# Reading the ThiS Interface, One Nanobody Mutant at a Time

ThiS is a small bacterial sulfur carrier protein involved in making thiamine. Its site here combines hydrophobic strand residues (Val34, Ile35, Val61) and loop residues (Ile41, Leu63, Val64) with charged ones, including Arg28, Glu36, Glu57 and Glu59.

Target sequence: MISLTVNGRNLQFDEELSGSQLLEKLDRNAKTLVIEHNGKIIPVAEFLESMVRDGDELELVTLVGGG

Starting nanobody, 115 residues: QVQLQESGGGLVQAGGSLRLSCAASGSVISRSSTTWYRQAPGKQREWVATMFRSGNVYYASSVEGRFTLSRDNAKNTVYLQMNSLKPEDTAVYYCNLLLDDKHYWGQGTQVTVSS

Predicted structure:
Amino acid sequence: MISLTVNGRNLQFDEELSGSQLLEKLDRNAKTLVIEHNGKIIPVAEFLESMVRDGDELELVTLVGGG
Amino acid sequence: QVQLQESGGGLVQAGGSLRLSCAASGSVISRSSTTWYRQAPGKQREWVATMFRSGNVYYASSVEGRFTLSRDNAKNTVYLQMNSLKPEDTAVYYCNLLLDDKHYWGQGTQVTVSS
Repeated sequence: MISLTVNGRNLQFDEELSGSQLLEKLDRNAKTLVIEHNGKIIPVAEFLESMVRDGDELELVTLVGGG
Repeated sequence: QVQLQESGGGLVQAGGSLRLSCAASGSVISRSSTTWYRQAPGKQREWVATMFRSGNVYYASSVEGRFTLSRDNAKNTVYLQMNSLKPEDTAVYYCNLLLDDKHYWGQGTQVTVSS
């Protein structure tokens, strides 16, 4: 069981997951996002391959018209 | 209902500077992400820069080093400082605010850079 903060909201998952698995579960399109992970801005490609762990803070900003 | 008003656009010579403002109704800037877009005639809307709720900013490569996005939470306003302007920066600039998974838009402000 892990707890994440995504855009200021607390979400729970059964286990640690990759960035790609998280976006899939949240029904988010990676091509339309800019991402801050634990206070760091990271490229989407890097995020997709990273692991998301208990206590992580994520800001997922959807770009409109640009994706 | 959040309302956004862009201002500060105008005509400027190449190499010049402008500062755009995006003023929001209500005390929402500190709790939201703000994104600037631009759209030149006949082109698709282009992402310019995003300020996350943390205050960290991510810029498009075409403007990095020339544009600076900042905010004044007390005035509930976001600023886009545009330096070293080029004719290709000519566009209508739009402010977008993302709050609680909802997007709010201003009407846009025209920036024209003459050669």

Every structure and outcome below is computed, and no affinity is measured. Numbering runs sequentially along each chain, without an antibody scheme. A script picks the nanobody mutations, and each mutant is built on and compared with the working design, the best so far.

## Mutant 1

Q: What do T50L, N56F, V57I and Y58W do together? In CDR2, Asn56 hydrogen-bonds to target Glu36 and the Gly39 backbone. Thr50 touches target Val34 and Val61, Tyr58 touches Val34 and Ile41, and Val57 grazes Ile41.

A: Predicted affinity is lower. Phe56 cannot make those hydrogen bonds, a plausible cost, though Leu50 and Trp58 also lose contacts.

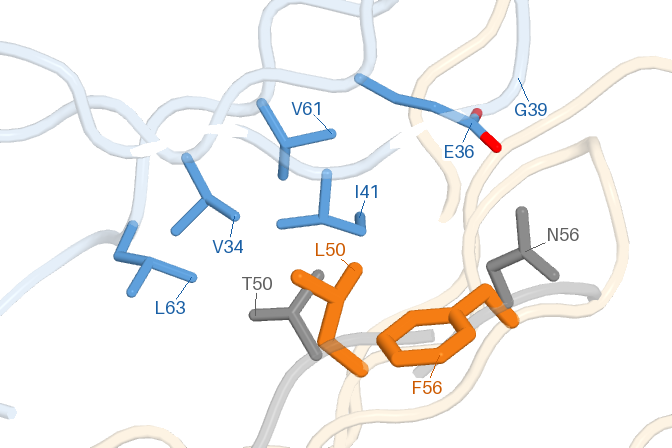
T50L and N56F near target Val34, Glu36 and Gly39, with old side chains gray, new ones orange and target residues blue. These views use one predicted model apiece and draw its polar contacts as dashes; the text counts only contacts that most of the models share.

## Mutant 2

Q: How about F52V, Y58F and D101H? Phe52 lies against target Val34, Ile35, Glu36, Ile41, Glu59 and Val61. Tyr58 shares Val34 and Ile41, while CDR3's Asp101 pairs with target Arg9 and Arg28.

A: Predicted affinity is far lower, and no reliable complex emerges. A smaller side chain at 52 and a missing charge at 101 are both suspects.

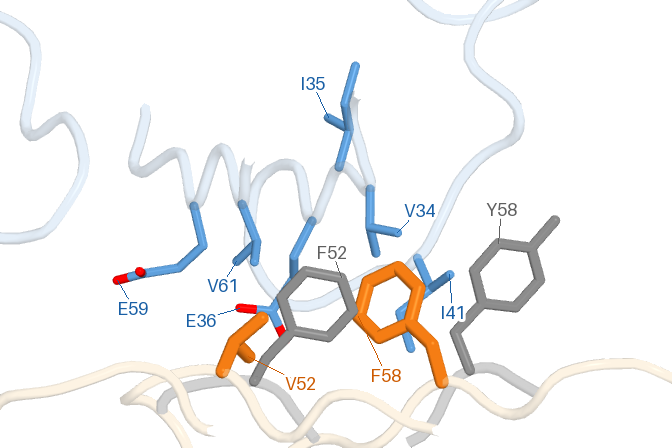
F52V and Y58F with target Val34, Ile41 and Val61.

## Mutant 3

Q: What if F52H alone changes the ring on that patch?

A: Again predicted affinity is far lower, with no dependable binding geometry. Histidine is smaller and more polar, so it probably suits the target's valines and isoleucines poorly.

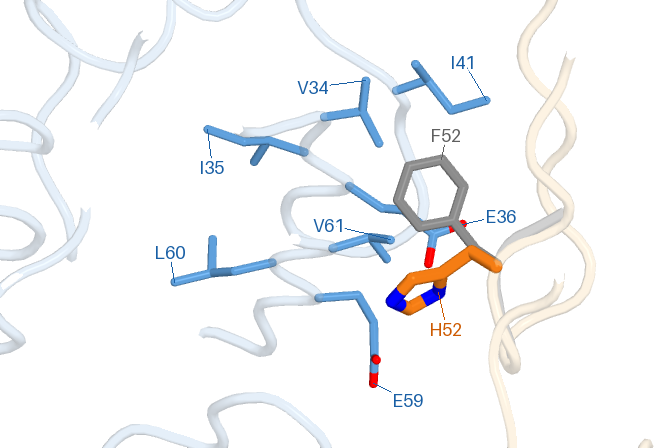
F52H, laid onto the earlier design's pose, near target Val34, Ile35 and Val61.

## Mutant 4

Q: CDR3's Leu98 rests on target Val61. What does L98F do?

A: It gives higher predicted affinity and becomes the working design. Phe98 has the same partner, so the contacts alone don't explain the gain. The broader ring may cover Val61 better.

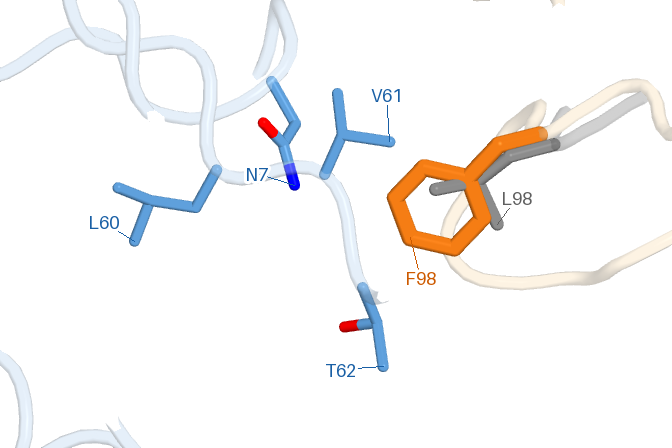
L98F beside target Val61 and Thr62.

## Mutant 5

Q: What follows from T50Y, R53I, S54T and D101L? Thr50 touches target Val34 and Ser54 hydrogen-bonds to Glu36. Arg53 and Asp101 form salt bridges with target Glu59 and Arg28, respectively.

A: The mutant's predicted affinity is lower. The nanobody shifts, both salt bridges vanish, and Phe98 leaves target Val61. New hydrogen bonds to Glu59, from Tyr50 and the Ile53 backbone, apparently don't compensate.

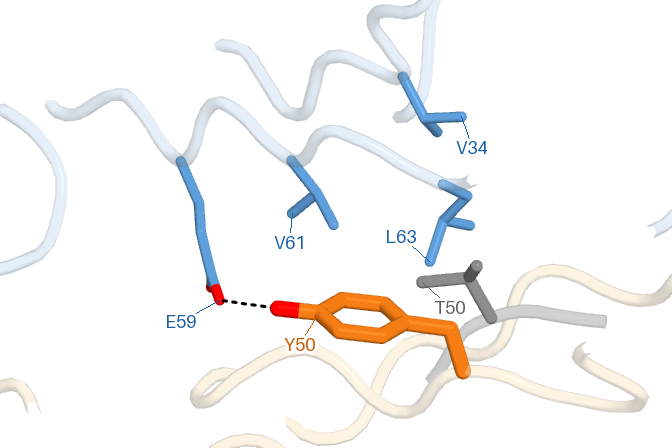
T50Y among target Val34, Glu59, Val61 and Leu63.

## Mutant 6

Q: And S33A, Y58L and D100E? CDR1's Ser33 touches target Val61, Tyr58 covers Val34 and Ile41, and Asp100 now pairs with target Arg9.

A: Predicted affinity is higher, and all three carry forward. Ala33 and Leu58 keep their partners, Glu100 has no stable contact, and Phe98 additionally reaches target Thr62. Better nonpolar packing may outweigh the lost salt bridge, but no mutation is isolated.

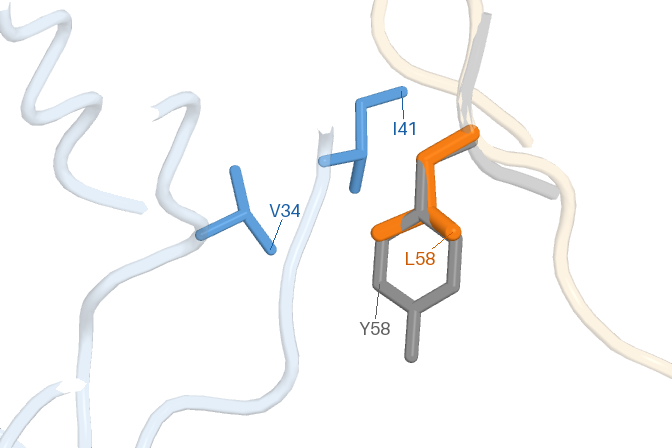
Y58L next to target Val34 and Ile41.

## Mutant 7

Q: How do T50M, F52M and F98W fare? Thr50 touches target Val34, Phe52 spans the central patch, and Phe98 covers Val61 and Thr62.

A: Together they leave predicted affinity far lower. Met52 misses target Ile35, although Met50 adds packing and Trp98 hydrogen-bonds to the target's Leu60 backbone. Extra contacts need not mean a better fit.

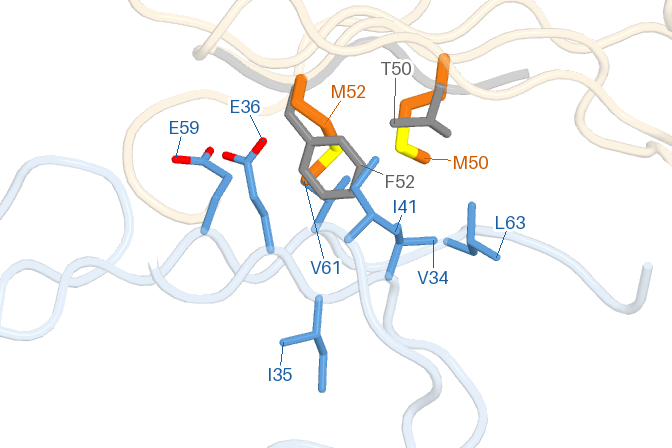
F52M and T50M with target Val34, Ile35, Val61 and Leu63.

## Mutant 8

Q: Ser54 hydrogen-bonds to target Glu36. What does S54K change?

A: Predicted affinity is about the same, and the working design keeps serine. Lys54 forms a salt bridge with target Glu57 instead, seemingly an even trade.

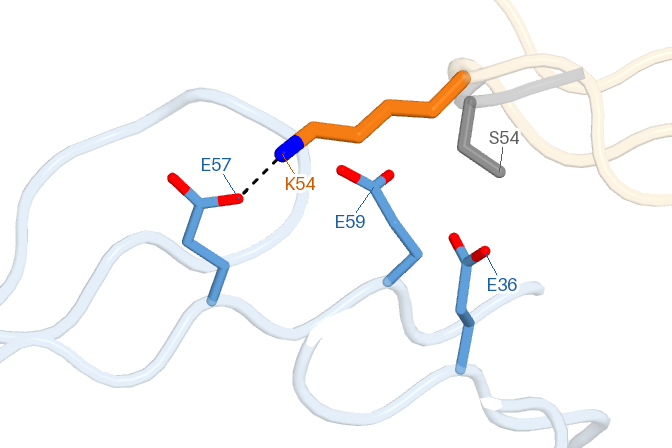
S54K near target Glu36, Glu57 and Glu59.

## Mutant 9

Q: What about F52Y, R53V and S54G? This stretch covers the central patch, pairs with target Glu59 and hydrogen-bonds to Glu36.

A: The result is far lower predicted affinity. Tyr52 retains the ring's contacts and adds a hydrogen bond to the target's Ile35 backbone, but the Glu59 salt bridge and the bond from position 54 disappear. Those losses or the added hydroxyl could be responsible.

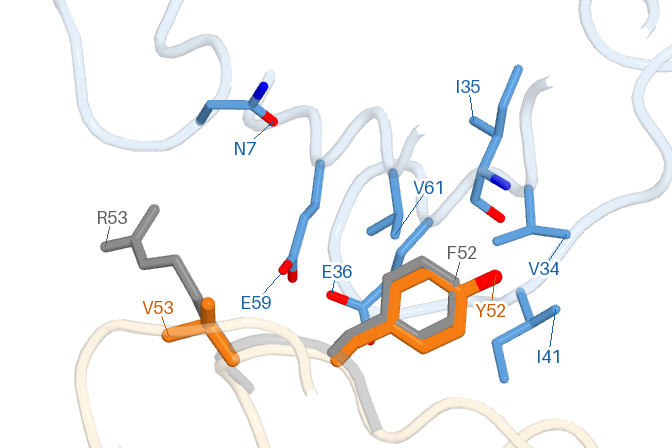
F52Y and R53V with target Ile35, Glu36 and Glu59.

## Mutant 10

Q: What does F52M do by itself, on the patch from target Val34 to Val61?

A: Predicted affinity is lower. Met52 keeps every partner except target Ile35, suggesting that a flexible hydrophobic chain only partly replaces a flat ring. Mutant 7's larger drop implies its other mutations add a cost.

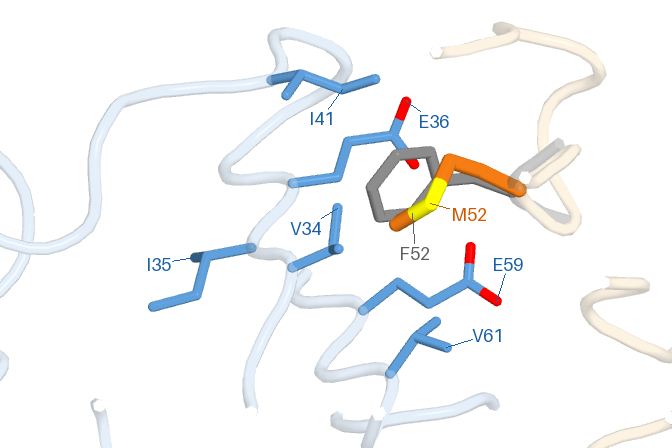
F52M against target Val34, Ile35, Ile41 and Val61.

## Mutant 11

Q: Where do A33L, R53F and V57L lead? Ala33 touches target Val61, Arg53 pairs with Glu59, and Val57 skims Ile41.

A: To far lower predicted affinity, without a trustworthy model of the complex. Phenylalanine cannot form the salt bridge, and Leu33 might crowd target Val61.

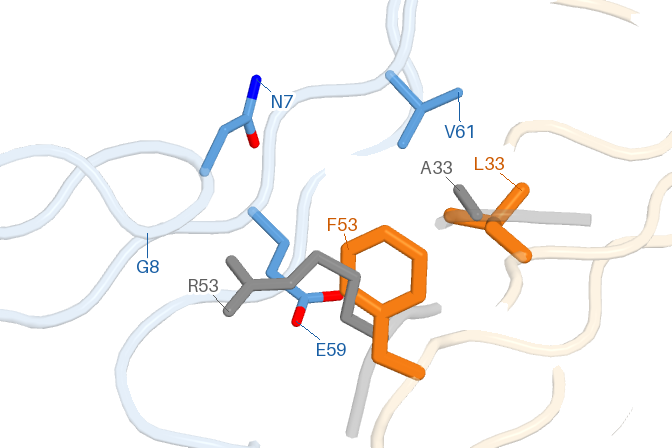
R53F and A33L near target Glu59 and Val61.

## Mutant 12

Q: CDR3's His103 touches target Thr62 and Val64, and hydrogen-bonds to the Thr62 backbone. What is the effect of H103A?

A: This one change makes predicted affinity far lower. Ala103 loses hold of the target, while Phe98 leaves target Thr62 and Ala33 leaves Val61. The histidine seems to help seat other residues too.

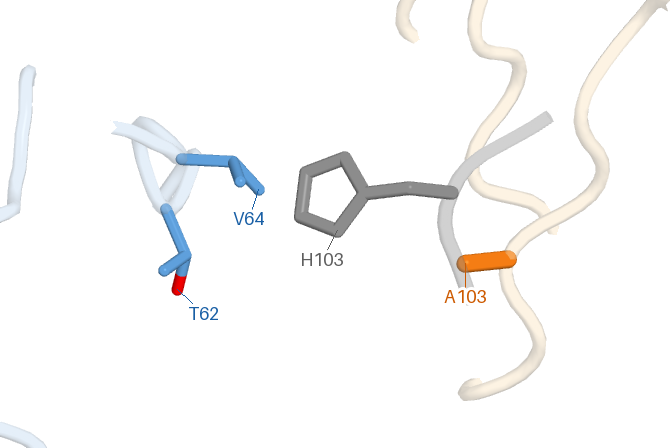
H103A beside target Thr62 and Val64.

## Mutant 13

Q: How about S54K, L58V and H103N? Ser54 bonds to target Glu36, Leu58 meets Val34 and Ile41, and His103 meets Thr62 and Val64.

A: Predicted affinity comes out far lower. Lys54 finds target Glu57 and Val58 keeps its partners, but Asn103 disengages, Phe98 loses its packing and Asp101 releases target Arg28. Given mutant 12, H103N is the likeliest cause.

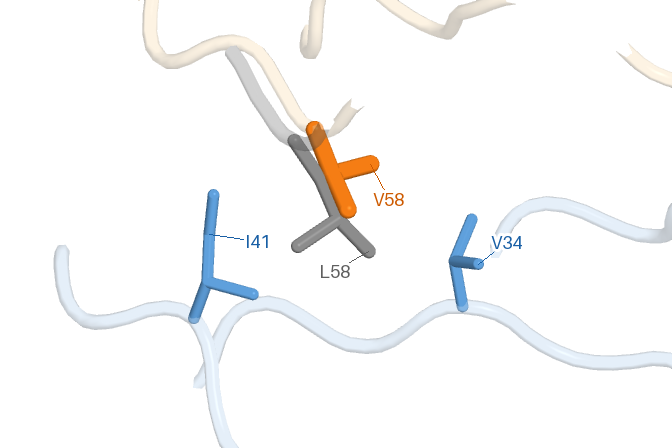
L58V with target Val34 and Ile41.

## Mutant 14

Q: What happens with T35V, T50I, F52Q and L58K? Nanobody Thr35 grazes target Leu63, while Thr50, Phe52 and Leu58 converge on target Val34.

A: Far lower predicted affinity follows. Gln52 hydrogen-bonds to the Val34 backbone but gives up packing on target Val34, Ile35 and Val61, and Lys58 also leaves Val34. Polar side chains probably cover this greasy surface poorly.

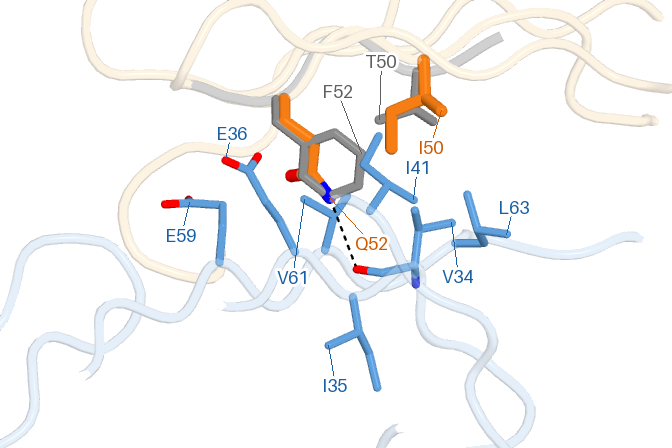
F52Q and T50I near target Val34, Ile35 and Val61.

## Mutant 15

Q: And S32G, S54K, V57A and K102R? Ser54 bonds to target Glu36 and Val57 brushes Ile41. Ser32 and Lys102 have no lasting target contact.

A: Predicted affinity is higher, and the working design takes all four. Lys54 pairs with target Glu57 and Arg53 gains Asn7, while His103 loses its hydrogen bond. Since S54K alone was neutral, the others presumably contribute, but the contacts don't show how.

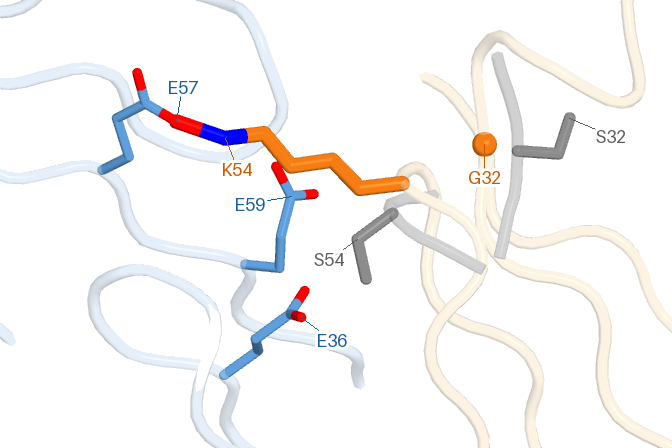
S54K and S32G, with target Glu36, Glu57 and Glu59.

## Mutant 16

Q: Phe98 covers target Val61 and Thr62. What does F98A do?

A: With alanine, predicted affinity is lower. Both contacts go, as does Arg53's with target Asn7. Alongside mutant 4, this suggests the ring fills useful space.

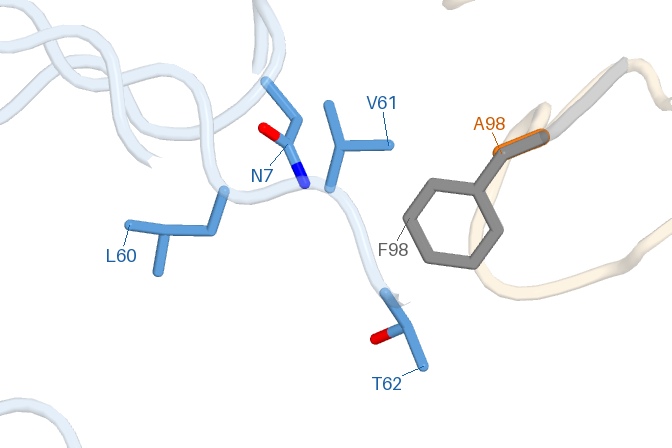
F98A near target Val61 and Thr62.

## Mutant 17

Q: What comes of T50N, F52S, R53K and F98I? Thr50 now only grazes the target, Phe52 covers the central patch, Arg53 meets target Asn7 and Glu59, and Phe98 meets Val61 and Thr62.

A: Predicted affinity is far lower, and the binding geometry is unresolved. Removing both rings probably strips away too much packing.

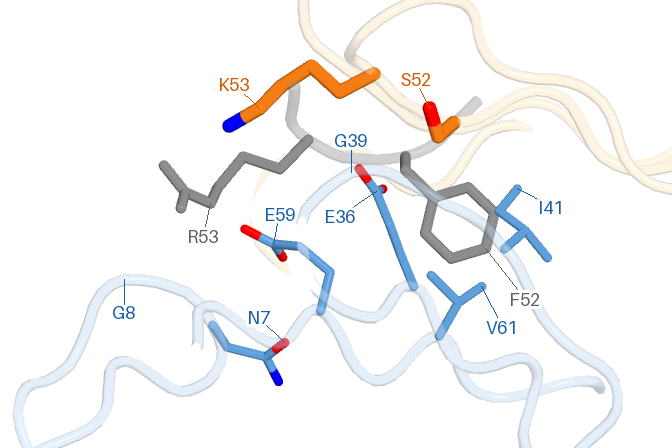
F52S and R53K with target Asn7, Ile41, Glu59 and Val61.

## Mutant 18

Q: How do T35S, F52I, N56D and F98Y fare? Nanobody Thr35 skims target Leu63, the phenylalanines share Val61, and Asn56 bonds to Glu36 and Gly39.

A: They yield far lower predicted affinity. Ile52 misses target Val34, Ile35 and Ile41, and Asp56 puts negative charge beside Glu36. These changes likely outweigh Tyr98's new hydrogen bonds to target Arg28 and Thr62.

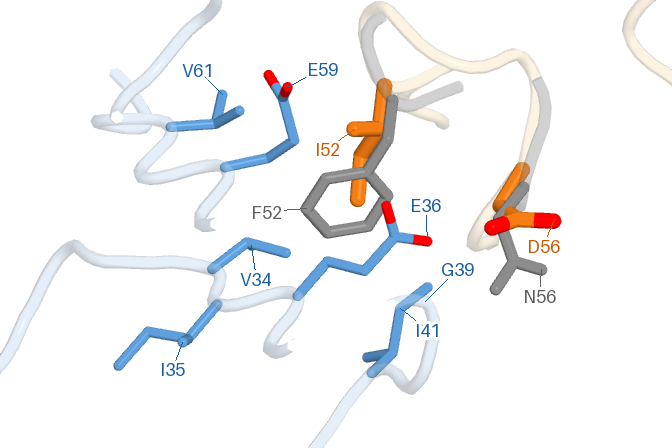
F52I and N56D near target Val34, Glu36, Gly39 and Ile41.

## Mutant 19

Q: Lys54 pairs with target Glu57. What about K54Y?

A: Predicted affinity is lower. Tyr54 only brushes target Glu57 and Glu59, and Arg53 loses target Asn7. Unlike serine or lysine, tyrosine finds no polar partner, which may explain the drop.

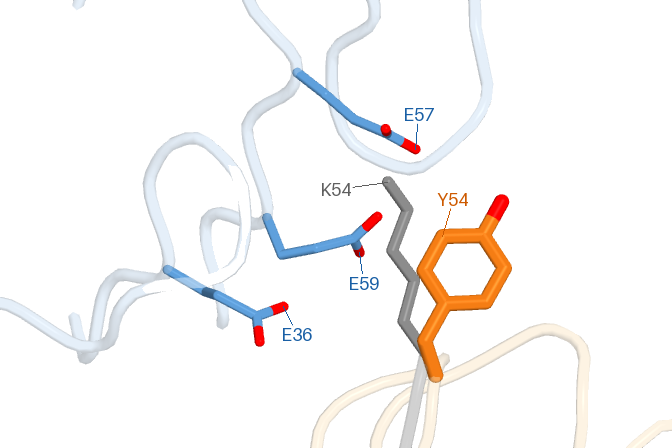
K54Y beside target Glu36, Glu57 and Glu59.

## What ThiS wants from a binder

Mutant 15 is the best design overall, with a confidently modelled interface and far higher predicted affinity than the start. It carries S32G, S33A, S54K, V57A, Y58L, L98F, D100E and K102R.

Final sequence: QVQLQESGGGLVQAGGSLRLSCAASGSVISRGATTWYRQAPGKQREWVATMFRKGNALYASSVEGRFTLSRDNAKNTVYLQMNSLKPEDTAVYYCNLFLEDRHYWGQGTQVTVSS

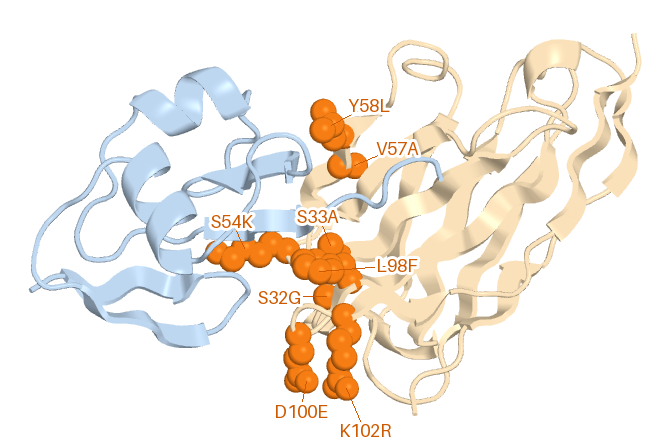
The final complex, with the target pale blue, the nanobody pale orange and side chains that differ from the start as orange spheres.

The predictions favor phenylalanine at nanobody position 52, over target Val34, Ile35, Ile41 and Val61, and another at 98, over Val61 and Thr62. They also favor His103 against target Thr62 and Val64. Single mutations support all three. Nonpolar Ala33 and Leu58 fit alongside, while untested framework residues Tyr37, Trp47 and Trp105 meet target Leu63 and Val64.

Around that core, the models favor matched polar partners: lysine or serine at 54 for the target's glutamates and, on evidence from combined mutations only, Arg53 for Glu59, Asn56 for Glu36 and Gly39, and Asp101 for Arg28.

They argue against replacing Phe52, trimming 98 or 103 to alanine, and putting tyrosine at 54. Negative charge beside target Glu36 also looks unfavorable, as does giving up hydrophobic packing for an extra hydrogen bond.